The target was a carrier domain-containing protein from Pseudomonadota.

Target sequence: MGAADFDQTEDVVRAVLVEVLALDADRAAGFTADTGLFGSLPELDSMAVAGLLTALEDRLDIIIDDDEVDGEMLESFGALVAFVERKLAAK

Starting binder sequence: SPAEDFEALSIFLEYVLEHRKAHGRVPTLSEGVRVANERFEAAGLEPFTEEQLEPLHDFLKRQAEAQ

The two are predicted to dock like this:
């Protein structure tokens, strides 16, 4: 996966977060790799996590297995983007 | 607190994975929630309810069954 693909993946993940969590787009535009997600972003509760993972599967045509879901992938925006990039590379 | 909610979610997810590997299926929702919340209780934190974790548990169960 090339460097340009990282930018596109980041944009898709940001858009999914805005959609699933009904976030202000300007607020989401400010997300960085260190922006905390679960536990830090009040909109991302446990119900929203399920919706987020489902939306990522649908938008990106990937499969997220149960044994791939852990706290690390939900810790920060950067961690989630990296997880998604890994899934896309393995397609 | 944010850090504590993250830790609780991580404990829940770790248990679900361990149970799946040991038994070939995800735990029931109530068992998964019970185990996670037992580990939280010593820190004086409000436990997750089953209602809060049910959608995530349903997703994990669905994904495990699809394999």
């Amino acid at each position: 996966m090339g460097a340009a693909d990282f930018d596109q993946t980041e944009d898709v993940v940001r858009a999914v977060l805005v959609e699933v969590l009904a976030l202000d787009a300007d607020r989401a535009a400010g997300f960085t790799a260190d922006t905390g997600l679960f536990g830090s972003l009040p909109e991302l509760d446990s119900m929203a996590v399920a919706g987020l993972l489902t939306a990522l599967e649908d938008r990106l045509d990937i499969i997220i297995d149960d044994d791939e879901v852990d706290g690390e992938m939900l810790e920060s925006f950067g961690a989630l983007v990296a997880f998604v990039e890994r899934k896309l590379a393995a397609k | 607190s944010p850090a504590e909610d993250f830790e609780a979610l991580s404990i829940f997810l770790e248990y679900v994975l361990e149970h799946r590997k040991a038994h070939g299926r995800v735990p029931t929702l109530s068992e998964g929630v019970r185990v996670a919340n037992e580990r939280f209780e010593a820190a004086g934190l409000e436990p997750f309810t089953e209602e809060q974790l049910e959608p995530l548990h349903d997703f994990l169960k669905r994904q495990a069954e699809a394999q």

All structures and binding outcomes described here were predicted computationally, and none was measured in an experiment.

When P2A/L13F/F40I was introduced into the starting binder, predicted binding improved. In helix 1, Ala2 kept the proline's contacts with target Gly39 and Ser40, while Phe13 covered target Val69 and Asp70, as leucine had, and also reached Gly71. Neither residue at position 40 in helix 2 touched the target steadily. Binder Asp5 gained packing against target Phe38 and Gly39, and binder Ser10 a hydrogen bond to the Gly71 backbone. No mutation could be credited alone, and all three entered the parent sequence.

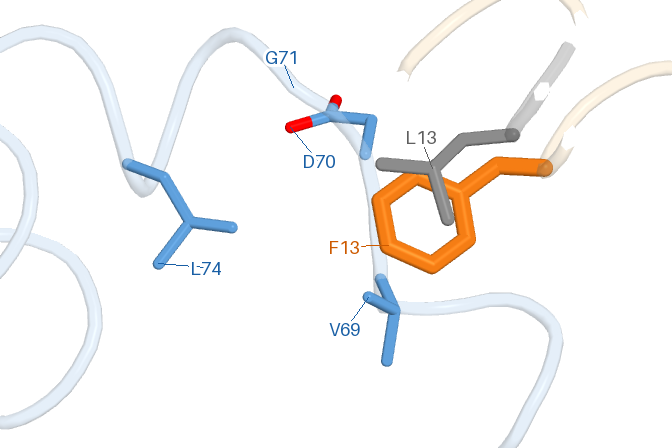
L13F is shown with the old side chain in gray, the new one in orange, and target Val69, Asp70, Gly71 and Leu74 in blue. The close-ups each come from a single predicted structure, whose polar contacts are dashed; only those that persist from model to model count as bonds in the text.

In the R20N mutant, interaction with the target was predicted to be strongly disfavoured relative to the parent sequence. Arg20 in helix 1 had formed a salt bridge with target Asp66, and the mutant could not be placed reliably on the target. A short, neutral asparagine probably could not replace that charge pairing.

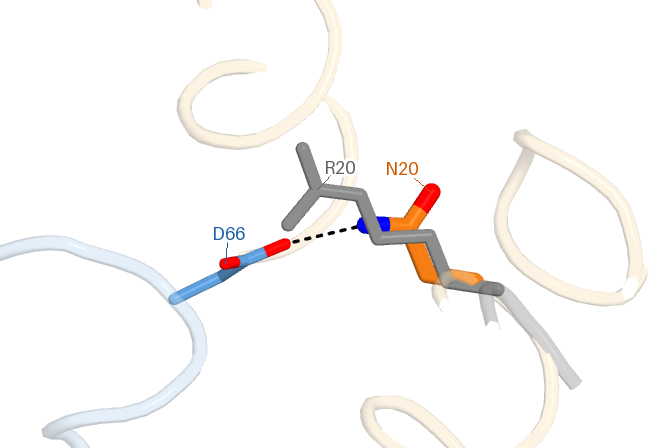
R20N is shown beside target Asp66.

F48T/L53R/Q63M, compared with the parent sequence, produced much looser predicted binding. Binder Phe48, in a loop, had rested on target Ser46, which binder Leu53 only grazed. Gln63 in helix 3 had hydrogen-bonded to target Glu57 and the Ile64 backbone, a role unsuited to methionine. The mutant's binding position was uncertain, and the three effects could not be separated.

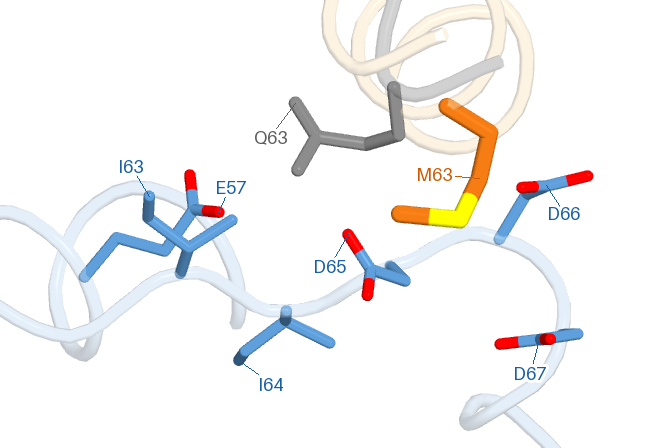
Q63M is overlaid on the parent's pose, near target Glu57 and Ile63 to Asp67.

Per the model, A2L/R20Y/L60Y probably impaired recognition of the target severely. Binder Ala2 had lain against target Gly39 and Ser40, and binder Arg20 and Leu60 against target Asp66. No dependable complex emerged. Losing the salt bridge was a plausible cause, given R20N, although added bulk at positions 2 and 60 may have contributed.

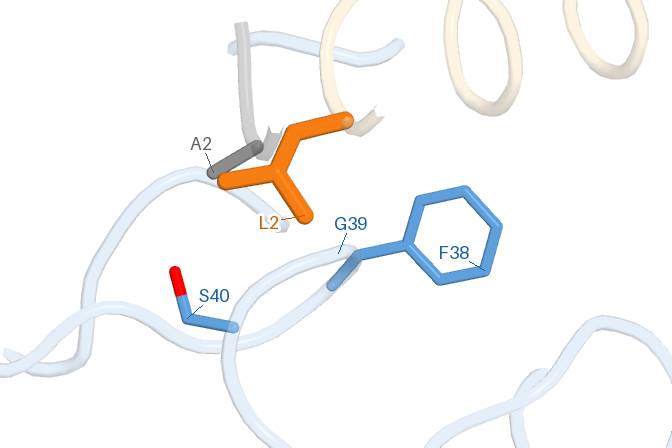
A2L is shown with target Phe38, Gly39 and Ser40.

In terms of predicted binding, the L9W/L56M/A64K mutant was greatly impaired. Binder Leu9 had packed against target Phe38, whereas binder Leu56 only brushed target Ser46, Val49 and Ala50, and binder Ala64 hardly met target Asp66. Tryptophan may have crowded Phe38, but without a trustworthy mutant structure the cause remained open.

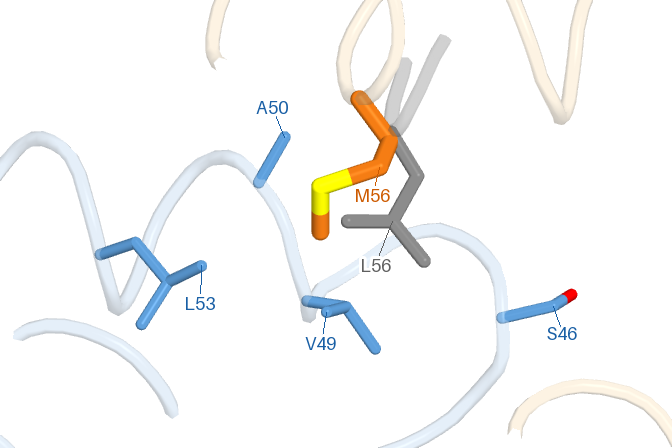
L56M is shown with target Ser46, Val49, Ala50 and Leu53.

The D5A mutant and the parent sequence were predicted to bind about equally. Alanine in helix 1 gave up most of the aspartate's contact with target Phe38 and Gly39, while small gains appeared elsewhere, including binder Phe13 against target Leu74. The aspartate thus seemed dispensable, but the mutation was not carried forward.

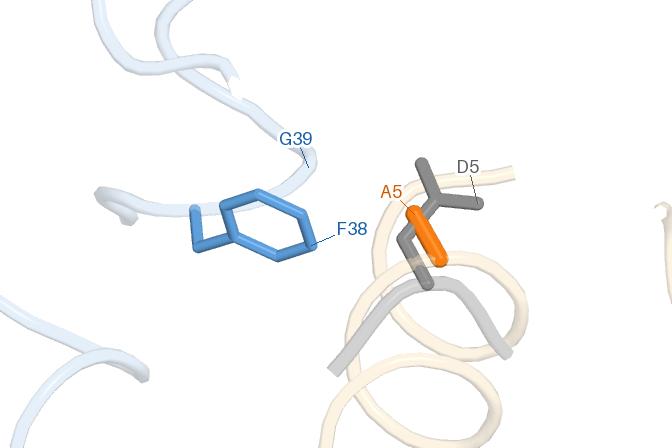
D5A is shown beside target Phe38 and Gly39.

When R62E was introduced into the parent sequence, predicted binding was essentially unchanged. Arg62 in helix 3 had hydrogen-bonded to target Thr54, whereas glutamate made no lasting contact. Tolerance of a charge reversal suggested that this bond contributed little. The parent sequence kept Arg62.

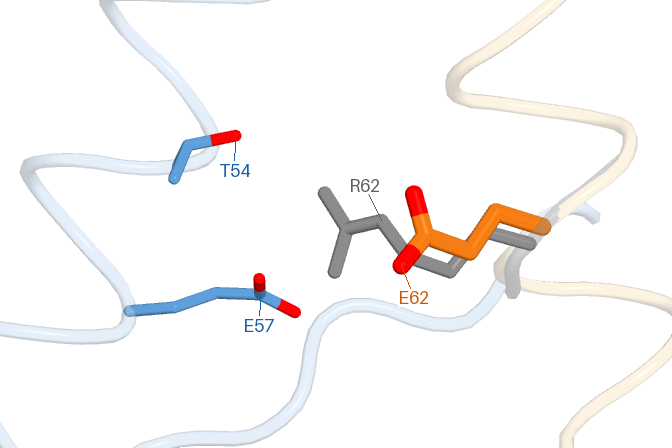
R62E is shown with target Thr54 and Glu57.

With F59L, the modelled interaction was strongly disfavoured. Phe59 in helix 3 had lain across target Leu53, Glu57 and Ile64, and the mutant had no well-defined binding position. Because leucine is also hydrophobic, the result suggested that this surface needed the breadth and flat shape of the ring.

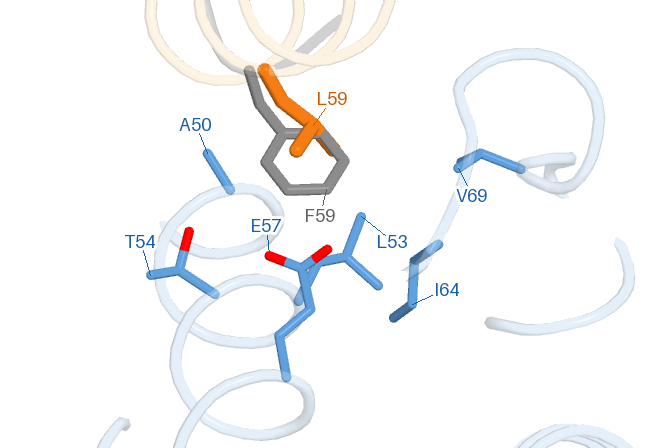
F59L is overlaid on the parent's pose, among target residues including Leu53, Glu57 and Ile64.

F13Y/Q52S/P55Y produced far looser computed binding than the parent sequence. Binder Phe13 had covered target Val69, Asp70 and Gly71. In helix 3, Gln52 had made a backbone hydrogen bond to target Ser46, and Pro55 had rested on target Met47. A buried hydroxyl at position 13 or a bulky ring at 55 might have interfered, but the mutant complex was too uncertain to tell.

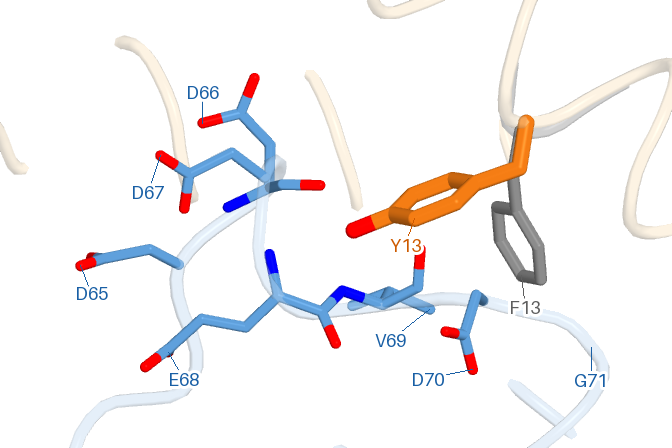
F13Y is overlaid on the parent's pose, beside target Asp65 to Gly71.

According to the model, A2E/F13S/E51D probably caused a large loss of target recognition. Binder Ala2 had contacted target Gly39 and Ser40, while binder Glu51 scarcely reached target Met47. No reliable arrangement was obtained. Serine at position 13 removed the hydrophobic group facing target Val69, and Glu2 added negative charge near an acidic target, either of which could have mattered.

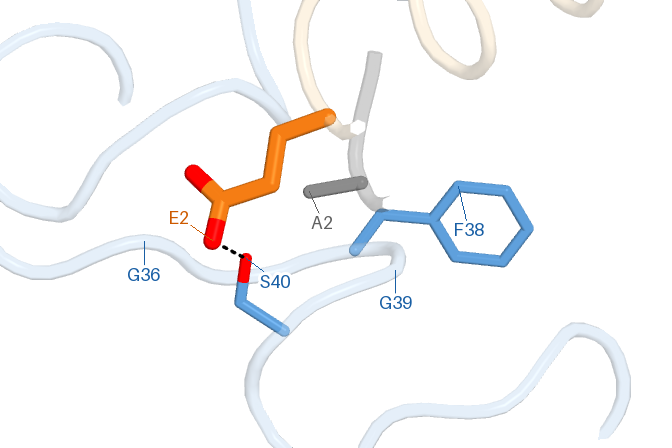
A2E is shown with target Gly36, Phe38, Gly39 and Ser40.

In predicted binding, the F6L mutant was greatly improved. Phe6 in helix 1 had touched target Gly71 and Glu75. Leucine kept both contacts and added target Phe38 and Leu74, and binder Phe13 also reached Leu74. The smaller, branched side chain probably fitted between these hydrophobic residues better than a rigid ring. This mutant became the parent sequence.

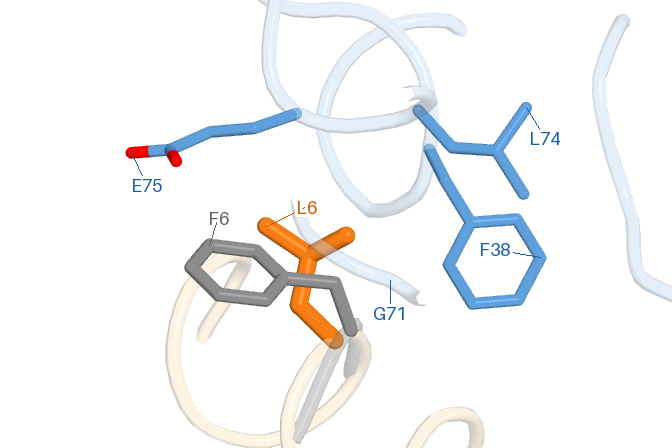
F6L is shown with target Phe38, Gly71, Leu74 and Glu75.

Set against this new parent sequence, the F13L mutant was predicted to bind more tightly. Restoring the starting leucine preserved packing against target Val69 and Asp70 but gave up target Leu74, so these contacts did not readily explain the gain. Phe13 may have been unnecessary in the first mutant, or less suitable once Leu6 was present. F13L was carried forward.

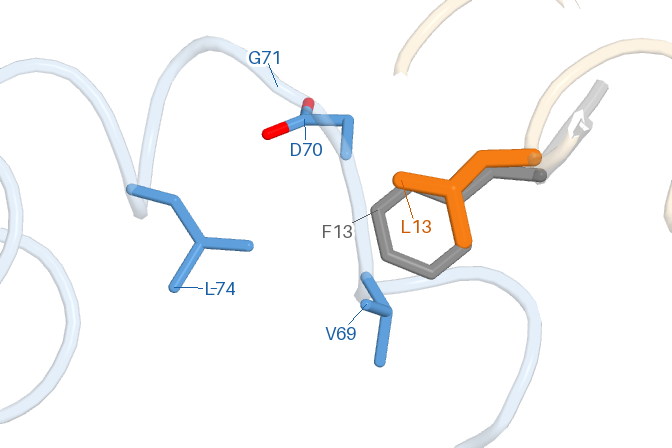
F13L is shown with target Val69, Asp70, Gly71 and Leu74.

When F59S was introduced into the parent sequence, predicted binding was greatly weakened. Binder Phe59 had spanned target Ala50, Leu53 and Glu57, of which serine reached only Ala50. The small polar side chain probably left the nonpolar part of this target helix poorly covered.

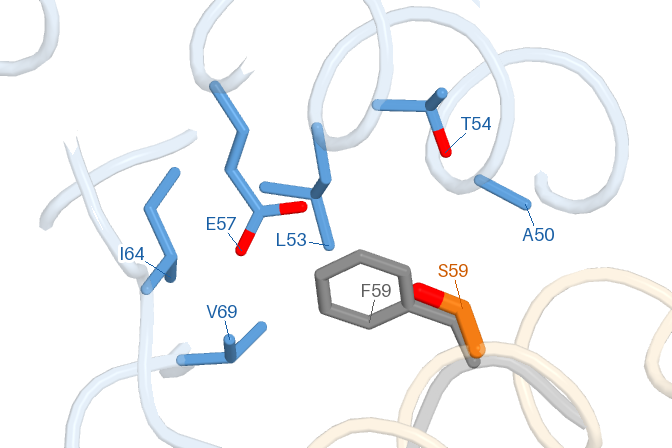
F59S is shown among target residues including Ala50, Leu53 and Glu57.

In the A2N/P55L/Q67H mutant, interaction was computed to be strongly disfavoured. Binder Ala2 had sat against target Gly39 and Ser40, and binder Pro55 against target Met47. The binder's terminal Gln67 had touched target Asp65 and hydrogen-bonded to Asp66. With three separate sites altered and no credible placement of the mutant, no single mutation could be blamed.

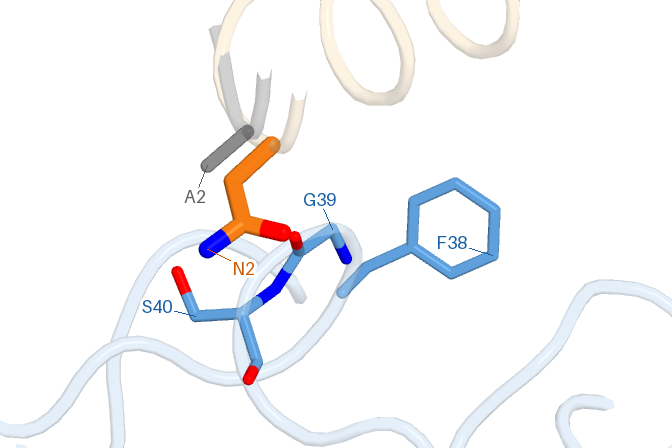
A2N is overlaid on the parent's pose, near target Phe38, Gly39 and Ser40.

F48H, compared with the parent sequence, produced looser predicted binding. The binder's loop phenylalanine had packed against target Ser46, which histidine only skimmed. Contacts also shifted elsewhere, with binder Pro55 losing target Met47 and binder Phe59 exchanging target Ala50 for Ile64. The larger, less polar ring may have helped to seat helix 3.

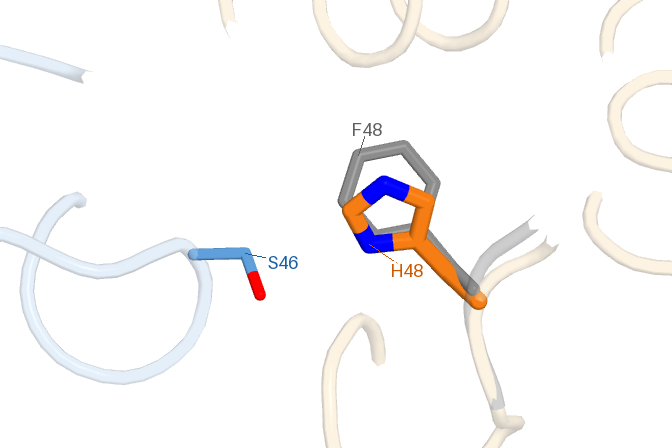
F48H is shown beside target Ser46.

Per the model, F59M probably impaired recognition to a large degree. Methionine retained contact with target Ala50 and Leu53 but not Glu57, and binder Gln63 lost its hydrogen bond to the backbone of target Ile64. As with leucine and serine, a side chain lacking the ring apparently could not fill this site adequately.

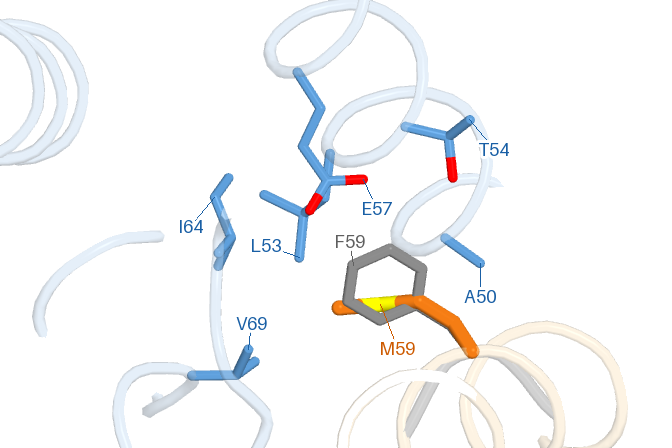
F59M is shown among target residues including Ala50, Leu53, Glu57 and Ile64.

As for predicted binding, the L56V mutant was about level with the parent sequence. Leu56 in helix 3 had only lightly touched target Ser46, Val49 and Ala50, whereas valine packed against Val49. That gain may have been offset by losing the contact of binder Asp5 with target Gly39 and the backbone hydrogen bond between binder Gln52 and target Met47. Leu56 was retained.

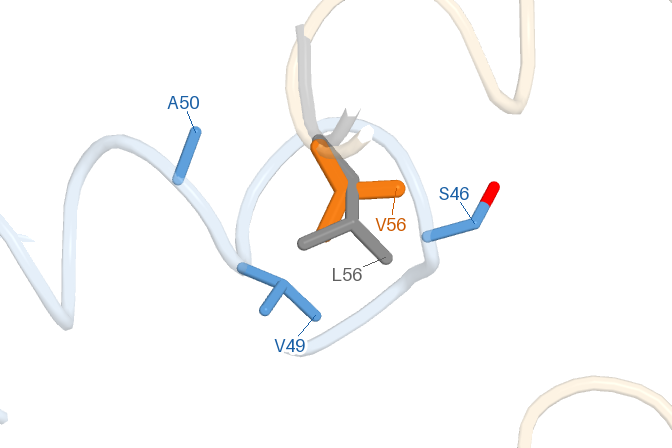
L56V is shown with target Ser46, Val49 and Ala50.

The best design overall carried P2A/F6L/F40I. Its interface was modelled with confidence, and it was predicted to bind far better than the starting binder.

Final binder sequence: SAAEDLEALSIFLEYVLEHRKAHGRVPTLSEGVRVANERIEAAGLEPFTEEQLEPLHDFLKRQAEAQ

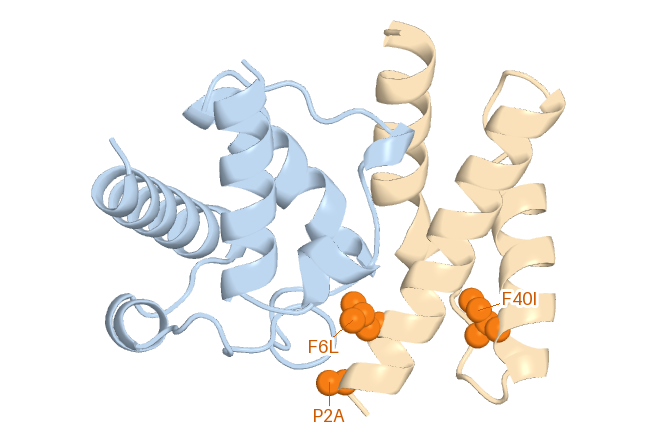
The whole final complex is shown with the target in pale blue, the binder in pale orange, and side chains that differ from the start as orange spheres.

Taken together, the predictions favoured a binder that presented well-fitted hydrophobic side chains from helices 1 and 3, with polar partners for the target's acidic residues. On helix 1, leucine was preferred to phenylalanine at position 6, facing target Phe38, Gly71 and Glu75, and, with Leu6 present, at position 13, facing target Val69 and Asp70. Position 20 appeared to need a long, positively charged side chain to pair with target Asp66. Phenylalanine was favoured at binder position 59, across target Ala50, Leu53 and Glu57, and at loop position 48, against target Ser46. Binder Ala2, Leu9, Pro55, Leu60, Gln63 and Gln67 also lined the interface, although they were changed only in combination, so their individual requirements remained uncertain.

Binder positions 5, 56 and 62 each tolerated a single mutation without benefit. The predictions argued against placing leucine, methionine or serine at position 59, a short neutral residue at 20, histidine at 48, or a bulky phenylalanine at 6.